Substitutions in a minibinder against an Achromobacter DUF3077 domain-containing protein

Target, the DUF3077 domain-containing protein from Achromobacter: MPHHPLTQNPWSIDTDPEFGLVPLAHLHHIDRTRHAIDAIARLVGNSAFEPDATGSKPLDPWTIAALMGGVQSMCDYVGTLTEAMLEQARSTSTGTEMDRSLHHAASPIPS

Starting binder: SKERKKATNILLYSLMKEAGMSREQGEAAARDMNDNVKALLAMEPGDEEAEEEAEEASEALDEAMDEVDALYDLQ

This is the structural model for those sequences.
Amino acid sequence: MPHHPLTQNPWSIDTDPEFGLVPLAHLHHIDRTRHAIDAIARLVGNSAFEPDATGSKPLDPWTIAALMGGVQSMCDYVGTLTEAMLEQARSTSTGTEMDRSLHHAASPIPS
Amino acid sequence: SKERKKATNILLYSLMKEAGMSREQGEAAARDMNDNVKALLAMEPGDEEAEEEAEEASEALDEAMDEVDALYDLQ
Repeated sequence: MPHHPLTQNPWSIDTDPEFGLVPLAHLHHIDRTRHAIDAIARLVGNSAFEPDATGSKPLDPWTIAALMGGVQSMCDYVGTLTEAMLEQARSTSTGTEMDRSLHHAASPIPS
Repeated sequence: SKERKKATNILLYSLMKEAGMSREQGEAAARDMNDNVKALLAMEPGDEEAEEEAEEASEALDEAMDEVDALYDLQ
């Protein structure tokens, strides 16, 4: 697709590598965090049905607030992990890209 | 009740530890969460019942973190 000045990515693809190395442990932690958030969302969502003789009871306001606070904290944690992963991937791929680089000194050249 | 609050905090803190949060990260997150909940529930200033609820929540959090940390230390 041709690059147009108004639609061109201002962060040039030459500054971000196509691939990067990231710690596998961070990916596992993100996946576990995602499952935890999903479980909490289902728990809170299911507790919102009307009180009746089903045997299910609504969560009290404190419990809902605590669970949503936990979700917020987990989202912040994911953000921390992804920031660390991006920094690592950019640092590692910069070294690799320099080894394979064809010296893209003419980065303004349209593809 | 304190037992319900403790159960909720055990769940949350355990999930944070399983996700890979350090002890410091998990403790800071759990305490910040409880402070935010206290603020949300204290919507009427000077509410004595809200103050007692907040104290109960703080105690429940401490007990929950102690129990979870003890389990992880045994691993």

All structures and all statements about binding came from computed predictions of the interface, not from measurements.

(1) With the starting binder as the reference, Leu15 in its first helix was changed to Ile. The leucine had rested against target Ala36, Ile40 and Met74. With Ile15 in place, the binder was predicted to underperform the reference. The complex could not be modelled reliably, so no new contacts could be assigned. Isoleucine is equally hydrophobic but branches closer to the backbone, which suggested that this nonpolar patch required leucine's shape and reach.

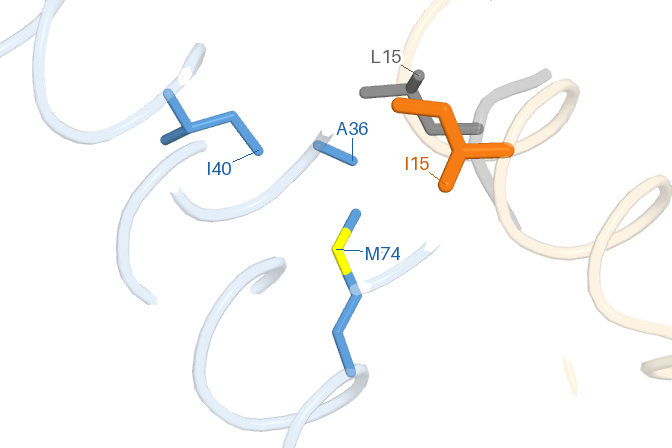
Leu15 to Ile beside target Ala36, Ile40 and Met74, with the old side chain in gray, the new one in orange and target residues in blue. Throughout, dashed lines are the polar contacts of just the one model drawn; the discussion ignores those that don't recur across predictions.

(2) Binder Leu12, also in the first helix and in contact with target Ala66 and Leu67, was changed to Lys. The binder with Lys12 fell short of the reference in predicted binding. Its placement on the target was uncertain. The substitution probably brought a charge into a hydrophobic site that offered nothing to compensate for the loss of surrounding water.

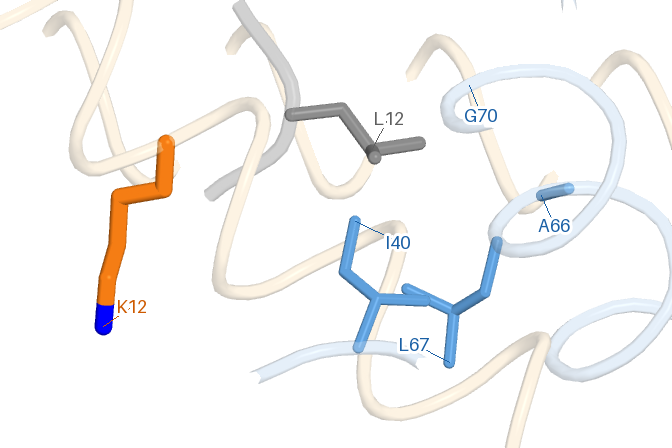
Leu12 to Lys, laid onto the reference pose, with target Ile40, Ala66, Leu67 and Gly70.

(3) Gly20, in the loop after the binder's first helix, was changed to Asn. Its backbone had formed a hydrogen bond with target Tyr77. The predicted change in binding was a decrease, and no dependable pose emerged. Glycine readily adopts backbone angles that are costly for most residues, and even asparagine may have disturbed the turn that presented this bond.

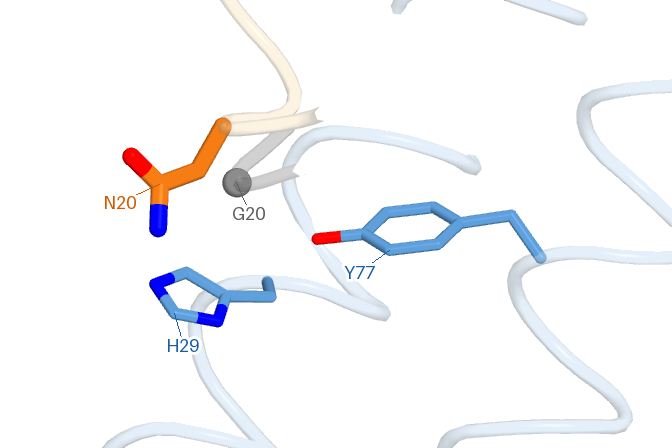
Gly20 to Asn, with target His29 and Tyr77.

(4) Gln25, in the binder's second helix, was changed to His. The glutamine had only grazed target Tyr77. In the His25 variant, the modelled association with the target was weaker than in the reference. The binding geometry was unresolved. So light an original contact explained little, although a rigid ring may have fitted beside the tyrosine less well than a flexible amide side chain.

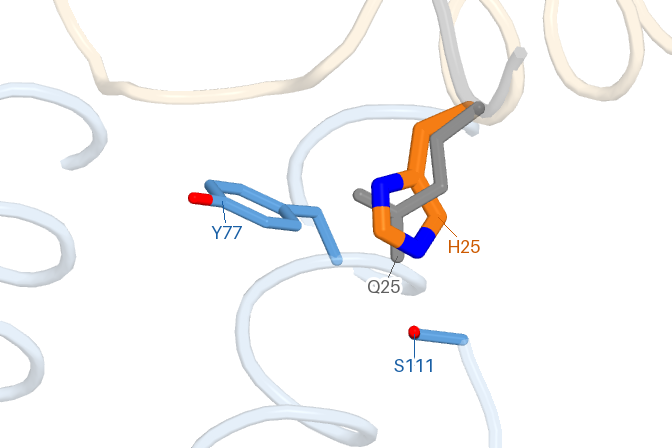
Gln25 to His, with target Tyr77 and Ser111.

(5) Met16, in the binder's first helix, was changed to Gly. It had made marginal contact with target Gly70, Ser73 and Met74. The substitution appeared to leave predicted affinity lower, and the binder could not be positioned with confidence. Glycine removed a nonpolar side chain and tends to destabilize the middle of a helix; either effect could have contributed.

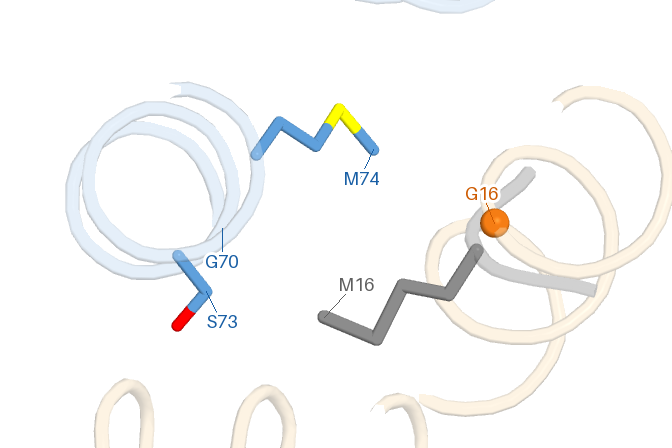
Met16 to Gly, with target Gly70, Ser73 and Met74.

(6) Val37, in the binder's second helix, was changed to Ser. The valine had sat against target Trp62, Ala65 and Ala66. This variant's predicted grip on the target was looser than before, with no trustworthy model of the complex. A small hydroxyl side chain was presumably a poor replacement for valine against an aromatic ring and two methyl groups. The starting binder remained the reference.

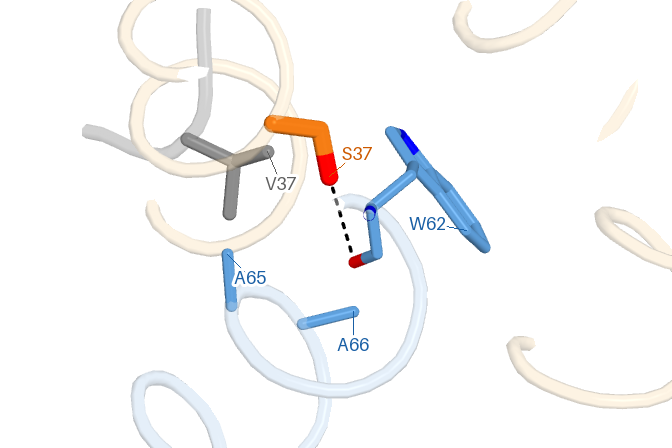
Val37 to Ser, with target Trp62, Ala65 and Ala66.

(7) Asn9, in the binder's first helix, was changed to Phe. The asparagine had just reached target Trp62. With Phe9 in place, the binder was predicted to outperform the reference. The new ring lay against Trp62, and binder Gln25 settled against target Tyr77. Binder Ala19 lost its packing with Tyr77, Met21 its backbone hydrogen bond to that residue, and Val37 its contact with target Ala65. Burial of a larger nonpolar surface against the tryptophan probably outweighed these losses. This variant became the reference.

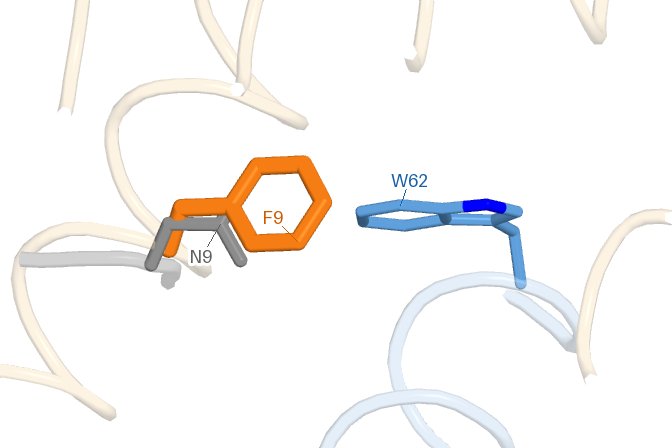
Asn9 to Phe, with target Trp62.

(8) Binder Leu15, which now contacted target Ala36 and Ile40, was changed to Gly. The binder with Gly15 was predicted to underperform the reference. No reliable bound arrangement was obtained. Together with the isoleucine result, this suggested that the site depended on being filled by a side chain of the appropriate shape, although glycine may also have loosened the helix.

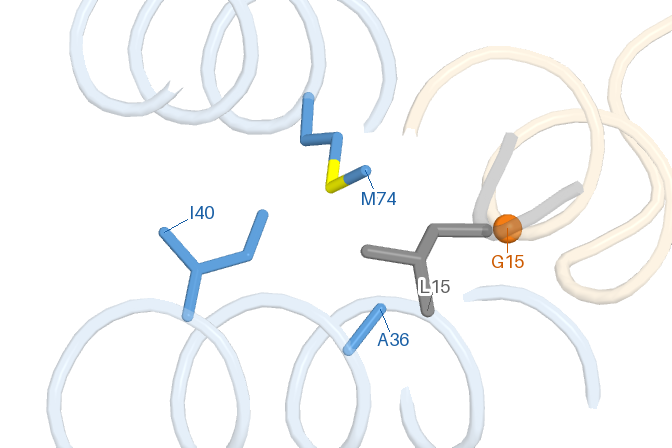
Leu15 to Gly, with target Ala36, Ile40 and Met74.

(9) Glu18, near the end of the binder's first helix, was changed to Gly. The glutamate had lightly brushed target Arg32. The predicted change in binding was an increase. The backbone of Gly18 formed a hydrogen bond with Arg32, while binder Gln25 lost its packing against target Tyr77. Despite their opposite charges, the glutamate and arginine had not formed a salt bridge, and removing the side chain may have let the main chain approach instead. Gly18 was carried forward with Phe9.

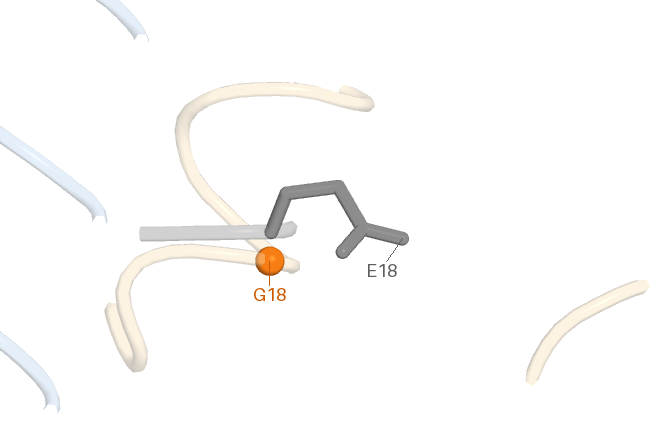
Glu18 to Gly, with no target residue close enough to be drawn.

(10) Ala29, in the binder's second helix, was changed to Asn. The alanine had been at the edge of contact with target Ser73. In the Asn29 variant, the predicted association was weaker than in the reference. The asparagine pressed against Ser73, but the hydrogen bond between binder Gly18 and target Arg32 disappeared. The extra bulk may have nudged the binder enough to trade a useful bond for a less valuable contact. Ala29 was retained.

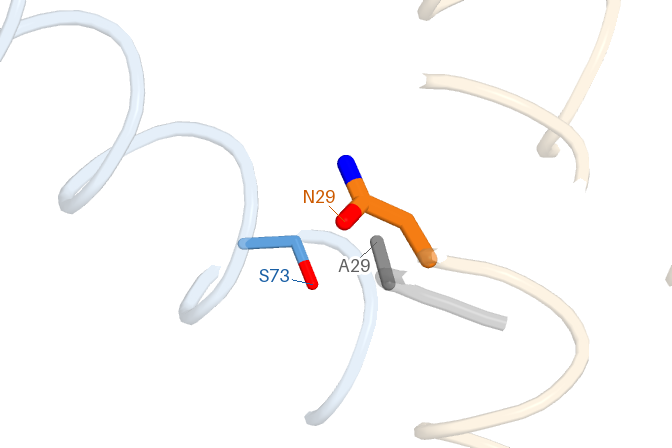
Ala29 to Asn, with target Ser73.

(11) Thr8, in the binder's first helix, was changed to Leu. The threonine had nestled against target Trp62 and Leu67. Predicted affinity appeared to be far lower after the substitution, and the pose became uncertain. Although these target neighbours were hydrophobic, the space between them probably suited a compact side chain and could not accommodate the longer leucine.

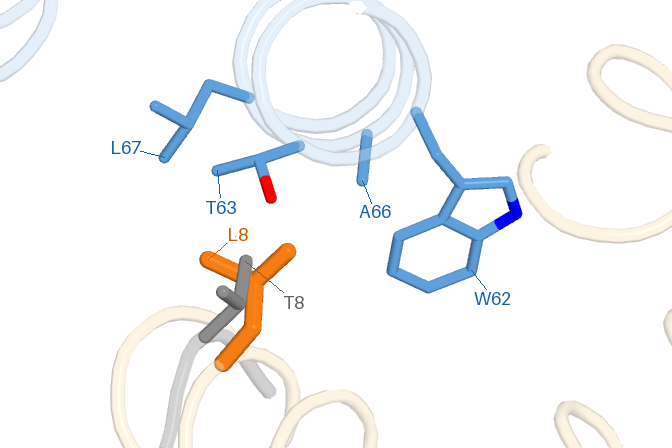
Thr8 to Leu, with target Trp62, Thr63, Ala66 and Leu67.

(12) Asp32, in the binder's second helix, was changed to Asn. The aspartate had made no consistent contact with the target. This variant's predicted grip was about as tight as before. The asparagine only skimmed target Gln72, so the loss of charge probably had little to act on. The reference was unchanged.

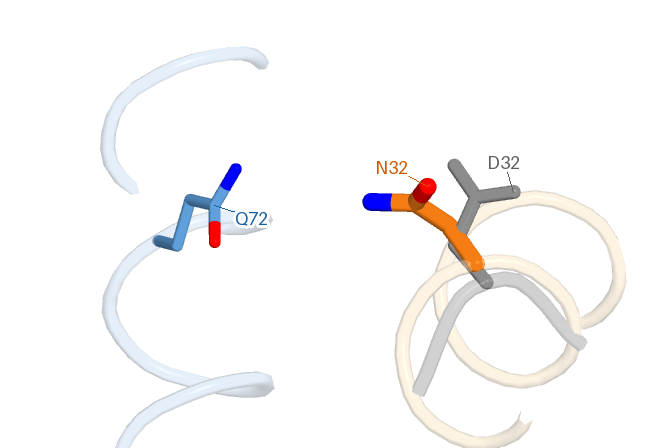
Asp32 to Asn, with target Gln72.

(13) Gly26, in the binder's second helix, was changed to Leu. The glycine had no persistent target partner. With Leu26 in place, the binder was predicted to outperform the reference. The leucine had no regular target contact either, but the binder shifted on the target. Binder Lys5, Thr8 and Phe9 all lost their packing against target Trp62. Instead, Lys5 formed a salt bridge with target Asp60, and Phe9 met target Thr63 and Ala66. The benefit was apparently indirect: leucine favors a helix much more than glycine does and may have steadied the fold or altered how the helices sat together. This variant became the reference.

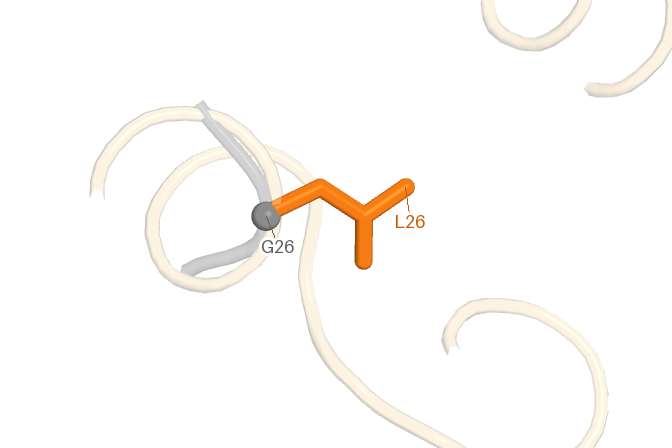
Gly26 to Leu, with no target residue near enough to be shown.

(14) Binder Gln25, which lay against target Tyr77 again in the shifted pose, was changed to Leu. The binder with Leu25 fell below the reference in predicted binding. The leucine kept only a glancing contact with Tyr77. Binder Asn36 and Leu40 lost their contacts with target Gly69 and Ala65, respectively, and binder Asp32 was no longer close to the like-charged target Asp76. The second helix seemed to have eased away from the target. Since histidine had also fared worse, glutamine's length and flexibility may have been what suited this position.

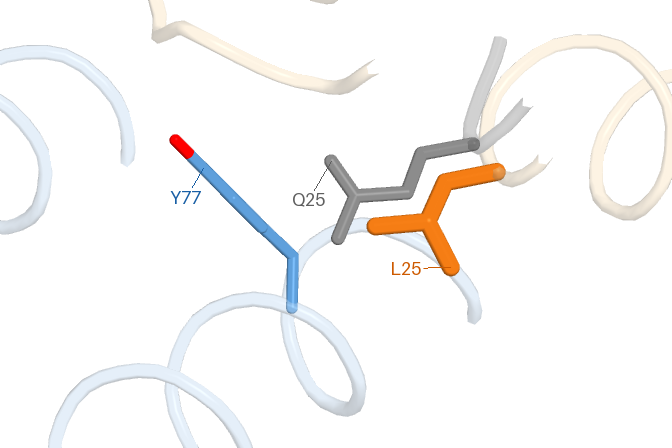
Gln25 to Leu, with target Tyr77.

(15) Lys5, near the start of the binder's first helix, was changed to Ser. The lysine had formed the salt bridge with target Asp60. The predicted change in binding was an increase. Ser5 hydrogen-bonded to target Asp60 and Thr63 and fitted closely against the latter. Binder Arg4, Phe9 and Leu12 gained contacts with target Leu59, Leu67 and Met74, respectively, and binder Glu53 was no longer near the like charge of Asp60. The short side chain probably let the helix seat more closely while still satisfying the polar groups there. Ser5 was carried forward.

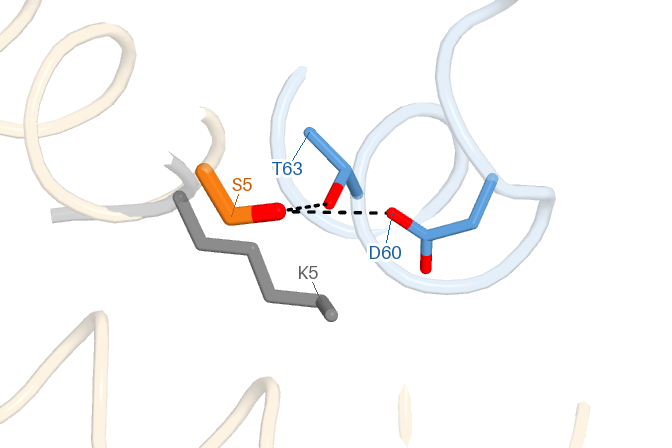
Lys5 to Ser, with target Asp60 and Thr63.

(16) Binder Asp32 was again changed to Asn. In this reference, the aspartate hydrogen-bonded to target Ser73 and lay near the negative charge of target Asp76. In the Asn32 variant, the predicted association was about as strong as in the reference. The asparagine kept the bond to Ser73, rested on target Gly69 and hydrogen-bonded to its backbone, while binder Ser5 lost its bond to target Asp60. These changes may have cancelled, or, as the earlier test also suggested, the charge here mattered little. Asp32 was retained.

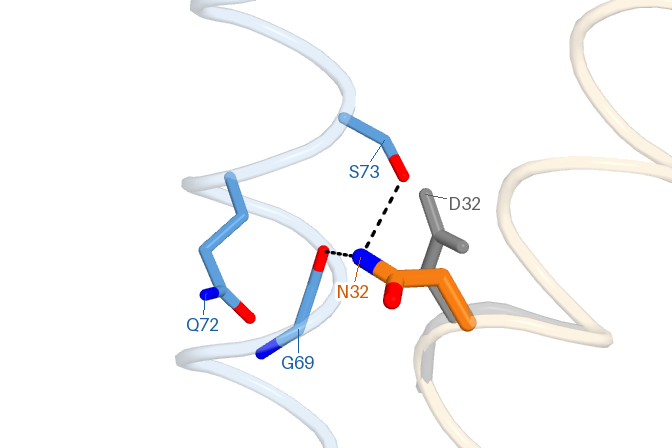
Asp32 to Asn, with target Gly69, Gln72 and Ser73.

(17) Glu44, in the loop after the binder's second helix, was changed to Met. The glutamate had not engaged the target in any lasting way. The substitution appeared to leave predicted affinity about where it was. Met44 reached target Trp62, but binder Arg4 lost contact with target Leu59, and Ser5 lost both its bond to target Asp60 and its packing against target Thr63. The added hydrophobic contact was plausibly offset by these losses, and it was not carried forward.

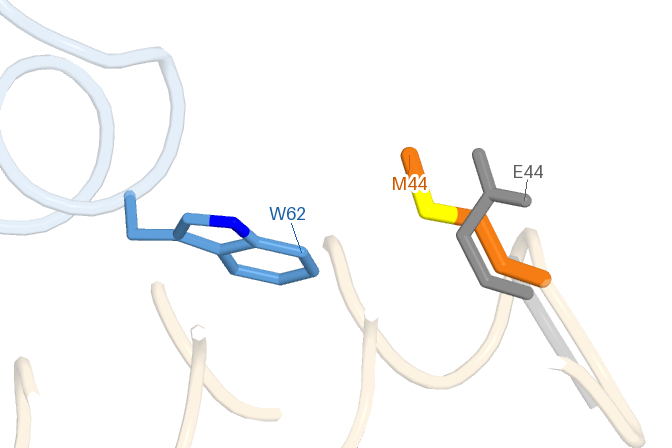
Glu44 to Met, with target Trp62.

The best design overall was variant 15, which combined Lys5 to Ser, Asn9 to Phe, Glu18 to Gly and Gly26 to Leu. It was predicted to bind far better than the starting binder, and its interface was modelled with confidence.

Final binder: SKERSKATFILLYSLMKGAGMSREQLEAAARDMNDNVKALLAMEPGDEEAEEEAEEASEALDEAMDEVDALYDLQ

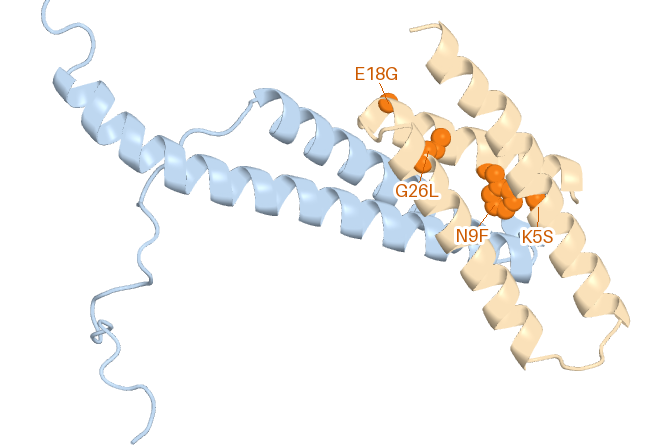
The whole final complex, with the target in pale blue, the binder in pale orange and the side chains that differ from the start as orange spheres.

The predictions favored a closely fitted hydrophobic core. In the binder's first helix, this meant a compact Thr8 against target Leu43 and Leu67, an aromatic Phe9 against Thr63, Ala66 and Leu67, and nonpolar Leu12, Leu15 and Met16 across the target surface formed by Ala36, Ile40, Gly70 and Met74. From the second helix, nonpolar Met33 and Val37 covered target Ala66. Target Trp62 was enclosed by binder Leu40 and Leu41 and by Ala50, Glu53, Ala54 and Ala57 of the third helix, although those positions were not varied.

Around that core, the predictions favored small residues able to form close hydrogen bonds: binder Ser5 with target Asp60 and Thr63, and the backbones of Gly18 and Gly20 with target Arg32 and Tyr77, respectively. They also favored a flexible Gln25 beside Tyr77, a small Ala29, and a helix-forming leucine at binder position 26, away from direct contact. Position 32 tolerated Asp or Asn, and Met at 44 added no net benefit. The changes to avoid, on these predictions, were charge or polarity at binder positions 12 and 37, added bulk at 8, 20 and 29, loss of the side chain at 15 or 16, and altered shape at 15 or 25.